Client: The target is the reactive intermediate/imine deaminase from a Marinimicrobia bacterium, and the binder is an antibody Fv, numbered sequentially along each chain.
Target sequence: MPKEVHHPAGSHVAGPYSPAVSAGDLVFTAGQVPLDPETGKLVEGDFKTRVRQTLDNLSNLLQSAGSSMDQAVKVTVYLTDLSRFAEINKVFSDYFPKEPPARSAVQVSKLPLDADIEIECIAVRKK
Starting heavy-chain and light-chain: VH: EVQLVESGGGLVQPGGSLRLSCAASGFTLRVFAMHWVRQAPGKGLEWVAVIRAEFGVTAYADSVKGRFTISADTSKNTAYLQMNSLRAEDTAVYYCARGRLYYRSPLKYWGQGTLVTVSS VL: DIQMTQSPSSLSASVGDRVTITCRASQDISDELAWYQQKPGKAPKLLIYSASSLQSGVPSRFSGSGSGTDFTLTISSLQPEDFATYYCQQYDDLPLTFGQGTKVEIK

Computed backbone of the complex, before any changes:
Amino acid sequence: MPKEVHHPAGSHVAGPYSPAVSAGDLVFTAGQVPLDPETGKLVEGDFKTRVRQTLDNLSNLLQSAGSSMDQAVKVTVYLTDLSRFAEINKVFSDYFPKEPPARSAVQVSKLPLDADIEIECIAVRKK
Amino acid sequence: EVQLVESGGGLVQPGGSLRLSCAASGFTLRVFAMHWVRQAPGKGLEWVAVIRAEFGVTAYADSVKGRFTISADTSKNTAYLQMNSLRAEDTAVYYCARGRLYYRSPLKYWGQGTLVTVSS
Amino acid sequence: DIQMTQSPSSLSASVGDRVTITCRASQDISDELAWYQQKPGKAPKLLIYSASSLQSGVPSRFSGSGSGTDFTLTISSLQPEDFATYYCQQYDDLPLTFGQGTKVEIK
């Protein structure tokens, strides 16, 4: 399966990795944190605001790879505080209102940039 | 560079029909929640309908449910509001607006509005 | 449906005044509240989202506060271009609902 790298305008990459890679029909995203694409810094606000920004970043990345949120098949959520798991469900129902992707959520000790959430995705692209 | 342009407003008799269009540019309409909001002359804002074409999901205000249908043609990057069985109280400026991906969002981008007048 | 009650319905103020507009939701909406400015013949313009976050390009004299059911828009020093009608809007649940508006007029 041919590999294709996707690097959308305004994406922030802090190391030797691609924002997204497709192979055949599948798109694999790098983990997204709640970075403001204009400033390159984590957005301020409550936890739901950071979840929304992270999912917005994910959507933009998927679109640049010829995919979209309705084509997501697996989402993995990394949290520094798993007690906040229920708080993400309202946001996810907004972003995935029908046929949501498979989802894992796991608590980790630390995330890049001291973020409190990171989300990665596997999606299907057309053709 | 995001732009929304409404068209299709006009004068119509009670019981008549109109179809409003919202042509979008600067973004892919399919992946965003697209809203219609109306404002009667001298009155406040009233949310009317939303579509998220990506998921095929719509919702309507009770005041228009059963009479209005929101739709999208993603190949033309355009949303529509089909208004049937129009009443005098439907007289308003109709705005299309875009929020975030999800329906429950603030509305950052608005069109200029198109006037619908329902009068004998 | 979530009802949004705005107060006052109108006010008169002079350039340089501090202006405060309040909005009450009929139920807890967390911070899911926006403020809009609308001038005659124009579409609404988003000022504040998430109760207190300033939209890009909006002057810093505008600020928002509150959470739950009670929210406030403040204009710290009113300018001539700020004479307009202001609306709050909740986006916690559908239908999206707006306050009835507050008209800010020059004294």
């Amino acid at each position: 399966m041919p590999k294709e790298v996707h690097h959308p305008a305004g994406s922030h990459v802090a190391g030797p990795y691609s924002p997204a890679v497709s192979a055949g029909d599948l798109v694999f995203t790098a983990g997204q944190v709640p970075l403001d694409p204009e400033t390159g810094k984590l957005v301020e606000g409550d936890f739901k605001t950071r979840v929304r920004q992270t999912l917005d970043n994910l959507s933009n990345l998927l679109q640049s790879a010829g995919s979209s949120m309705d084509q997501a098949v697996k989402v993995t959520v990394y949290l520094t505080d798993l007690s906040r798991f229920a708080e993400i469900n309202k946001v996810f129902s907004d972003y995935f209102p029908k046929e949501p992707p498979a989802r894992s959520a796991v608590q980790v000790s630390k995330l890049p940039l001291d973020a409190d959430i990171e989300i990665e995705c596997i999606a299907v692209r057309k053709k | 560079e995001v732009q929304l342009v409404e068209s299709g407003g006009g004068l119509v008799q009670p019981g008549g029909s109109l179809r409003l269009s919202c042509a979008a540019s600067g973004f892919t309409l399919r992946v965003f929640a697209m809203h219609w909001v109306r404002q009667a002359p001298g009155k406040g804002l009233e949310w009317v309908a939303v579509i998220r074409a990506e998921f095929g999901v719509t919702a309507y205000a009770d005041s228009v449910k059963g009479r209005f249908t929101i739709s999208a043609d993603t190949s033309k990057n355009t949303a529509y509001l089909q208004m049937n069985s129009l009443r005098a109280e439907d007289t308003a400026v109709y705005y299309c607006a875009r929020g975030r991906l999800y329906y429950r969002s603030p509305l950052k981008y608005w069109g200029q509005g198109t006037l619908v007048t329902v009068s004998s | 449906d979530i009802q949004m009650t705005q107060s006052p319905s109108s006010l008169s103020a002079s350039v340089g005044d501090r202006v405060t507009i309040t909005c009450r939701a009929s139920q807890d909406i967390s911070d899911e509240l926006a403020w809009y400015q609308q001038k005659p013949g124009k579409a609404p313009k988003l000022l504040i989202y998430s109760a207190s976050s300033l939209q890009s390009g909006v002057p810093s004299r505008f600020s928002g506060s509150g959470s739950g059911t009670d929210f406030t828009l403040t204009i710290s020093s009113l300018q001539p271009e700020d004479f307009a009608t202001y609306y709050c809007q909740q986006y916690d649940d559908l239908p999206l609902t707006f306050g009835q508006g507050t008209k800010v007029e020059i004294k």
Structures and binding effects here are all computed, not measured, and any of them may be mistaken. First step: light-chain Asp31Asn, in CDR-L1. Would you rate that swap as positive, negative or null for affinity?

Consultant: Positive, most likely, by the prediction, so it becomes the current lead. Light-chain Asp31 sits close to the target's Asp46, and the two negative charges should repel. Asn31 is neutral and is modelled hydrogen bonding to the target's Asp46 and Lys48. Light-chain Ser30 also gains a hydrogen bond to Lys48. Relief of the repulsion is the likely reason for the gain.

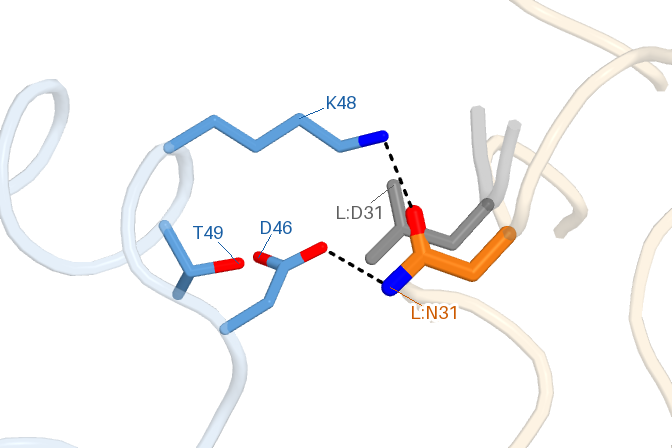
Light-chain Asp31Asn beside the target's Asp46, Lys48 and Thr49, with the old side chain in gray, the new one in orange and the target's residues in blue. In every panel, a dashed line is a polar contact in that particular model; the text follows the consensus of the predictions, so the two can differ.

Client: Next, heavy-chain Arg100Ile in CDR-H3. If it were adopted, would it be worth keeping for binding?

Consultant: No, binding is predicted to decline with it, so the current lead stands. Arg100 forms a salt bridge with the target's Asp56, whereas Ile100 hardly reaches that residue. Some CDR-H3 neighbors pick up packing, but heavy-chain Arg30 loses its hydrogen bond to Ser68, and heavy-chain Arg52 loses contact with Tyr95. A plausible reason is that Ile, having no charge, cannot replace the salt bridge.

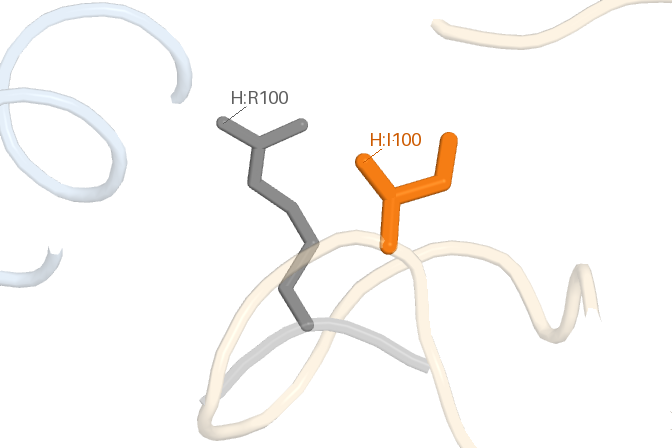
Heavy-chain Arg100Ile, with the old binder laid onto the new pose and no target residue close enough to be drawn.

Client: Now heavy-chain Tyr103Leu, also in CDR-H3. Better binder, worse binder or equivalent?

Consultant: Better binder, according to the prediction, and the swap is carried forward. Tyr103 only grazes the target's Asp94, and Leu103 makes no lasting contact at all. Heavy-chain Arg52 also stops packing on Tyr95. Nothing in these contacts explains the gain.

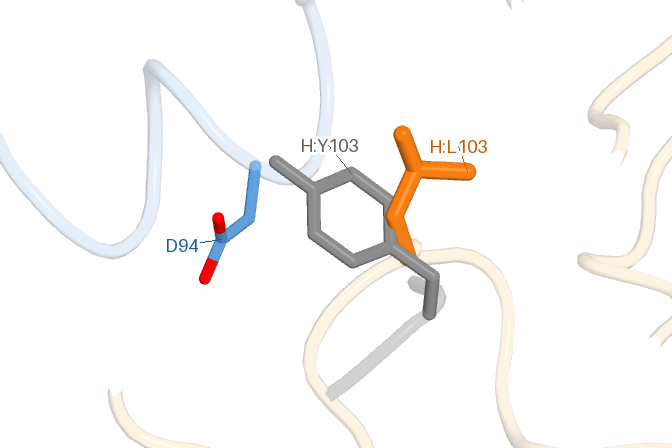
Heavy-chain Tyr103Leu near the target's Asp94.

Client: Take heavy-chain Arg30Ser in CDR-H1. Which bin: stronger binder, weaker binder or no change?

Consultant: Weaker binder, as predicted, so the swap is dropped. Arg30 hydrogen bonds to the target's Ser68 and forms a salt bridge with its Asp70. Ser30 keeps neither, and heavy-chain Glu54 no longer packs on Met69. The short, uncharged Ser probably cannot make up for a long, positive side chain beside Asp70.

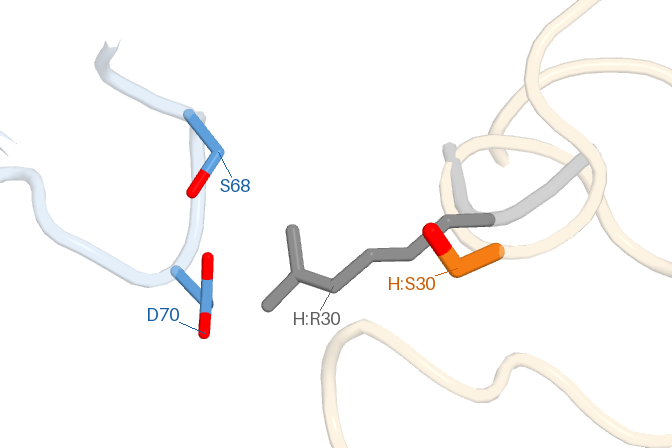
Heavy-chain Arg30Ser near the target's Ser68 and Asp70.

Client: This step pairs two swaps, heavy-chain Phe55Ala in CDR-H2 and light-chain Glu32Gln in CDR-L1. True or false: the variant binds the target less tightly than the current lead does?

Consultant: True, and by a large margin in the prediction; neither swap is kept. In the current lead, Phe55 packs across the target's Met69, Asp70, Phe96 and Pro97, while light-chain Glu32 forms salt bridges with Lys48 and Arg52. The variant has no reliable modelled position on the target, so its own contacts can't be read. Ala offers far less surface than Phe, and Gln lacks Glu's charge; either loss could matter, and this step can't separate them.

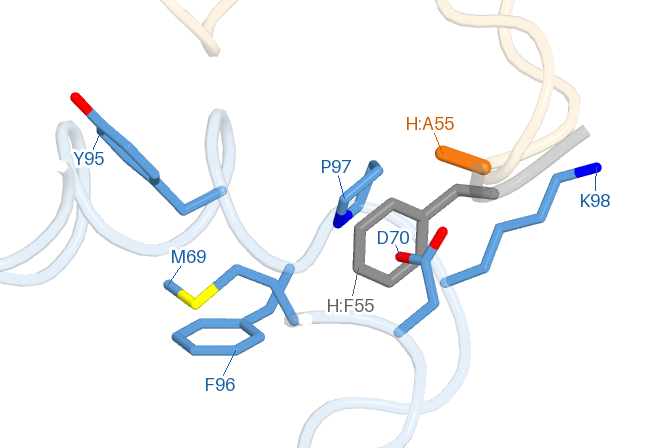
Heavy-chain Phe55Ala near the target's Met69, Asp70, Tyr95, Phe96, Pro97 and Lys98.

Client: Back to CDR-H1 with heavy-chain Arg30Tyr. Positive, negative or null for affinity?

Consultant: Negative, most likely, on the predictions, and the current lead is unchanged. Tyr30 does find hydrogen bonds, to the target's Asp70 and Lys126, but the salt bridge with Asp70 and the hydrogen bond to Ser68 are gone. Light-chain Ser30 also loses its hydrogen bond to Lys48. As with Ser, the missing positive charge is the likely problem.

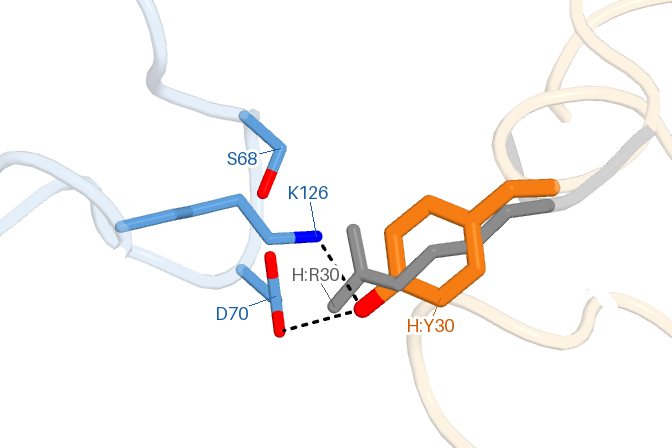
Heavy-chain Arg30Tyr near the target's Ser68, Asp70 and Lys126.

Client: Two CDR-H3 swaps together: heavy-chain Tyr102Arg and Arg104Lys. If adopted, would they be worth keeping for binding?

Consultant: Yes, binding is predicted to improve with the pair, and both are carried forward. Arg102 still packs on the target's Arg52, Asp94 and Tyr95, as Tyr102 did, and adds a hydrogen bond to Tyr95, despite lying close to the like-charged Arg52. Lys104 keeps the salt bridge with Asp94 and packs on it, without Arg104's closeness to the positive Lys90. Heavy-chain Leu103 now packs on Asp94 and bonds to it backbone to backbone. There is a cost: heavy-chain Arg100 loses its salt bridge with Asp56. The added contacts around Asp94 may outweigh that, but credit can't be divided between the swaps.

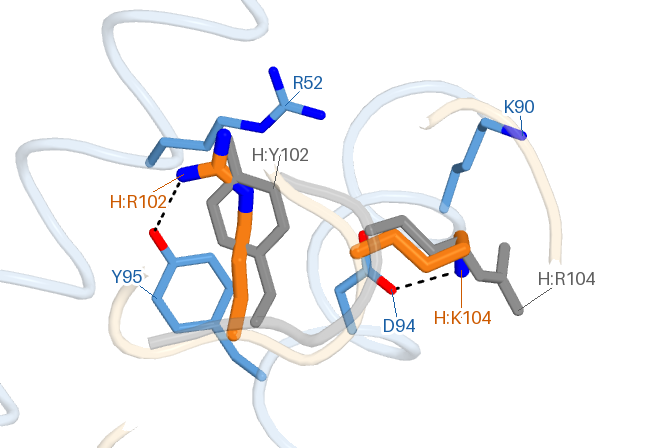
Heavy-chain Tyr102Arg and Arg104Lys near the target's Arg52, Lys90, Asp94 and Tyr95.

Client: Heavy-chain Leu101Lys, in the same loop. Better binder, worse binder or equivalent?

Consultant: Equivalent, as far as the prediction can tell, so the current lead keeps Leu101. Leu101 packs on the target's Asp56; Lys101 hydrogen bonds to Asn60 instead. Nearby, heavy-chain Glu54 gives up its hydrogen bond to the backbone of Asp70, while the backbone of heavy-chain Lys104 gains one to Asp94. These gains and losses probably cancel.

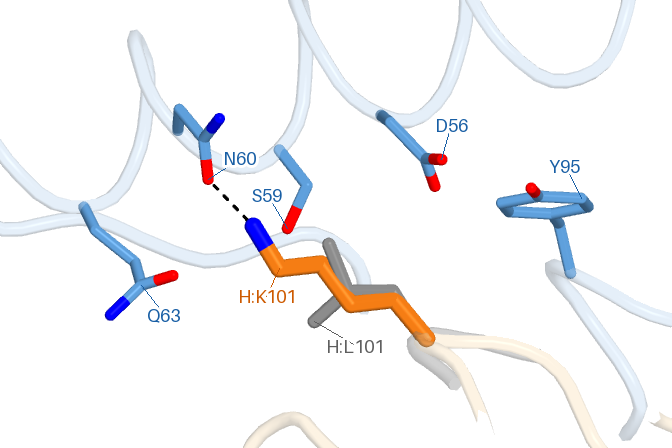
Heavy-chain Leu101Lys near the target's Asp56, Ser59, Asn60, Gln63 and Tyr95.

Client: Now heavy-chain Arg30Ser again, this time with heavy-chain Arg102Tyr. Stronger binder, weaker binder or no change?

Consultant: Weaker binder, with a large predicted drop, so both are rejected. Arg30 holds the target's Ser68 and Asp70, and Arg102 packs on Arg52, Asp94 and Tyr95. The model cannot place this variant dependably, so no new contacts can be compared. Arg30Ser was already unfavorable alone, and losing Arg30's charge probably contributes again; how much Arg102Tyr adds is unknown.

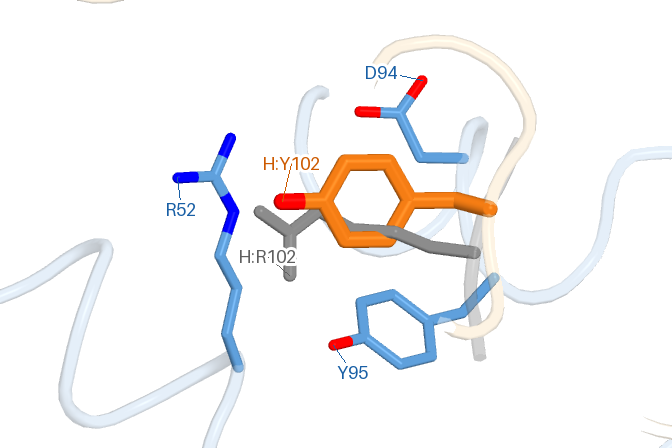
Heavy-chain Arg102Tyr near the target's Arg52, Asp94 and Tyr95.

Client: Another pair: heavy-chain Glu54Arg in CDR-H2 and Leu103Glu in CDR-H3. True or false: this variant binds less tightly than the current lead?

Consultant: True, and the predicted loss is large; the current lead stays. Glu54's side chain hydrogen bonds to the backbone of the target's Met69 and Asp70, even though its charge lies close to that of Asp70. Leu103 packs on Asp94. With no trustworthy pose for the variant, the cause stays open. One suspect is Glu103, which would bring a negative charge toward Asp94, but Glu54Arg could be equally to blame.

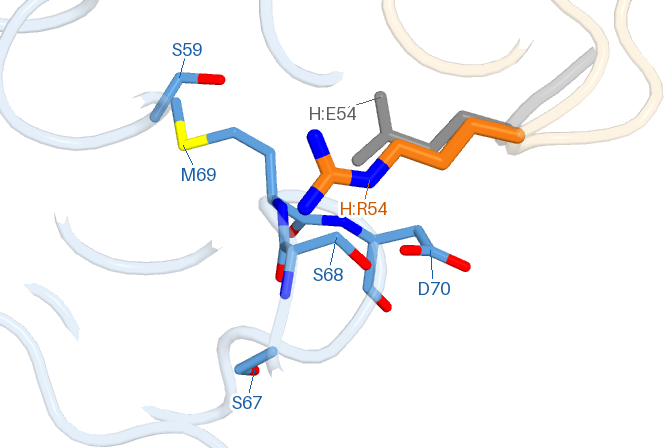
Heavy-chain Glu54Arg, laid onto the earlier design's pose, near the target's Ser59, Ser67, Ser68, Met69 and Asp70.

Client: Heavy-chain Val31Thr, in CDR-H1. Positive, negative or null?

Consultant: Null, most likely, by the prediction, and Val31 remains. Both side chains pack on the target's Gln63. Val and Thr are close in size, which probably explains why so little changes.

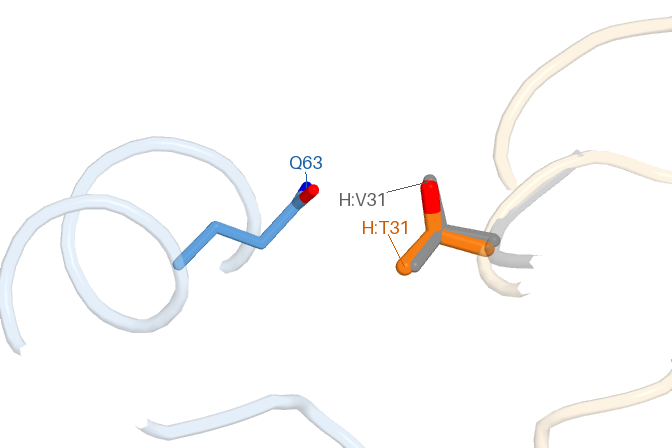
Heavy-chain Val31Thr near the target's Gln63.

Client: Next, heavy-chain Lys104Arg together with light-chain Asp92Pro in CDR-L3. Worth keeping for binding?

Consultant: No, binding is predicted to fall sharply, and neither is kept. Lys104 pairs with the target's Asp94, and light-chain Asp92 forms a salt bridge with Lys90. The variant's placement is too uncertain to show what replaces them. Pro92 has no charge to offer Lys90, a likely handicap, though the effect of Lys104Arg can't be separated from it.

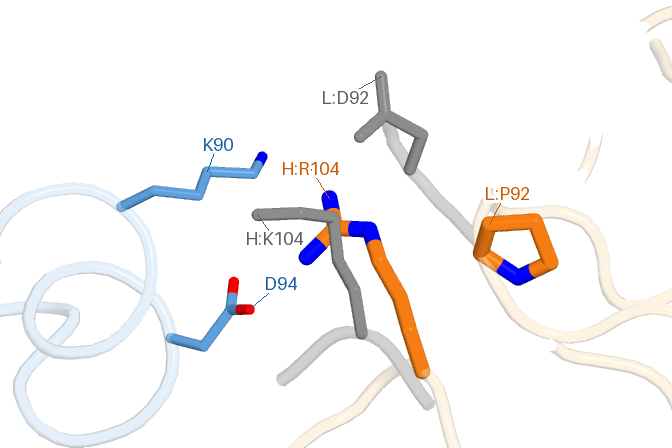
Heavy-chain Lys104Arg and light-chain Asp92Pro near the target's Lys90 and Asp94.

Client: Heavy-chain Arg102Trp, alone. Better, worse or equivalent?

Consultant: Worse binder, and much worse in the prediction, so Arg102 stays. Arg102 packs on the target's Arg52, Asp94 and Tyr95 and hydrogen bonds to Tyr95. Trp102 yields no dependable pose. Its bulk may be hard to fit here, but no contacts are available to confirm that.

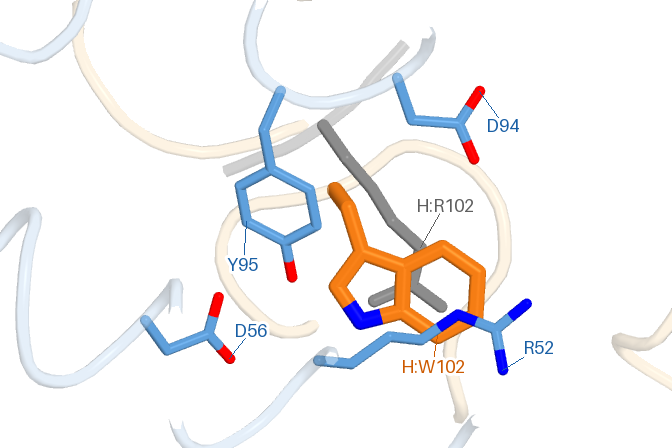
Heavy-chain Arg102Trp near the target's Arg52, Asp56, Asp94 and Tyr95.

Client: And heavy-chain Leu103Arg, alone. Which bin does it go in?

Consultant: Weaker binder, with another large predicted loss; Leu103 is retained. Leu103 packs on the target's Asp94 and shares a backbone-to-backbone hydrogen bond with it. Arg103 has no settled position in the model. A positive charge near Asp94 might have been expected to help, so charge alone doesn't explain this; the longer side chain may simply fit poorly.

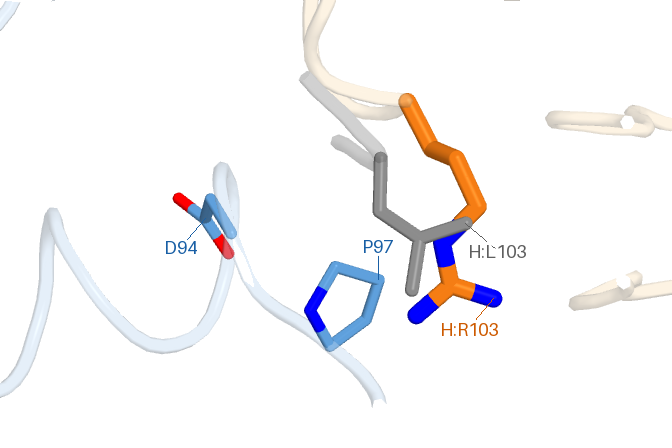
Heavy-chain Leu103Arg near the target's Asp94 and Pro97.

Client: Heavy-chain Arg52Lys, in CDR-H2. True or false: it binds less tightly than the current lead?

Consultant: False; it is predicted to bind more tightly, and it becomes the current lead. Arg52's side chain hydrogen bonds to the backbone of the target's Asp94, while Lys52 makes no lasting contact. Heavy-chain Leu103 stops packing on Asp94, but the backbone of Lys104 gains a hydrogen bond to it. That single gain hardly accounts for the improvement, so the reason remains unclear.

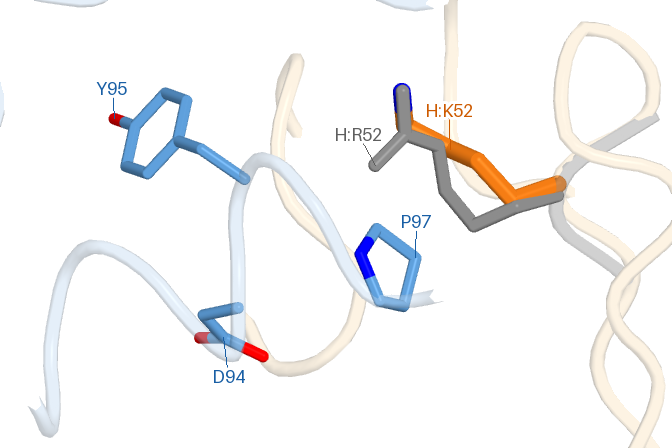
Heavy-chain Arg52Lys near the target's Asp94, Tyr95 and Pro97.

Client: Where does that leave the design?

Consultant: That last lead is the overall best, predicted to bind far better than the start. It carries light-chain Asp31Asn and heavy-chain Arg52Lys, Tyr102Arg, Tyr103Leu and Arg104Lys.
Final heavy-chain and light-chain: VH: EVQLVESGGGLVQPGGSLRLSCAASGFTLRVFAMHWVRQAPGKGLEWVAVIKAEFGVTAYADSVKGRFTISADTSKNTAYLQMNSLRAEDTAVYYCARGRLRLKSPLKYWGQGTLVTVSS VL: DIQMTQSPSSLSASVGDRVTITCRASQDISNELAWYQQKPGKAPKLLIYSASSLQSGVPSRFSGSGSGTDFTLTISSLQPEDFATYYCQQYDDLPLTFGQGTKVEIK

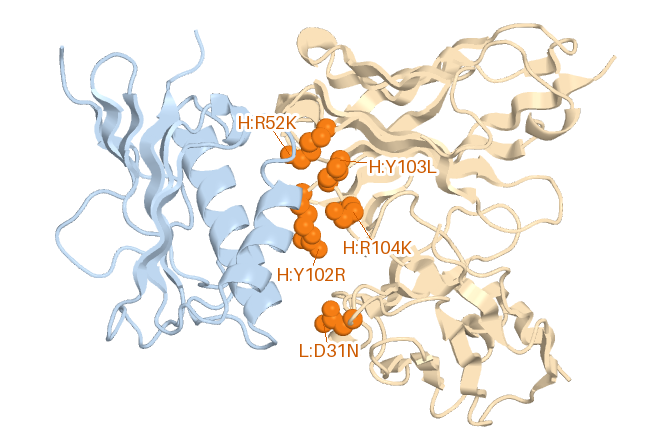
The whole final complex, with the target in pale blue, the binder in pale orange and the side chains that differ from the start as orange spheres.

Client: So what does this target want from a binder?

Consultant: The predictions favor a positive side chain at heavy-chain 30, facing the target's Asp70; Ser and Tyr both fall short there. They favor compact, nonpolar Leu at heavy-chain 103 over Tyr and, by a wide margin, over Arg. Beside it, Arg102 with Lys104 works well around Asp94, and Trp102 is best avoided. At heavy-chain 52, Lys is preferred to Arg for no visible reason.

On the light-chain, neutral Asn31 suits the spot near Asp46, where a negative charge is best avoided. Glu32 and Asp92 face positive target residues, so keeping their charge is sensible. Broad, aromatic Phe55 and hydrogen-bonding Glu54 on the heavy-chain also look worth keeping. Support for these four is weaker, since each was changed only alongside another residue.

Heavy-chain Arg100 is ambiguous: Ile was worse there, yet a later lead improved while losing Arg100's salt bridge. Heavy-chain 31 and 101 look tolerant, accepting Thr and Lys with little predicted change.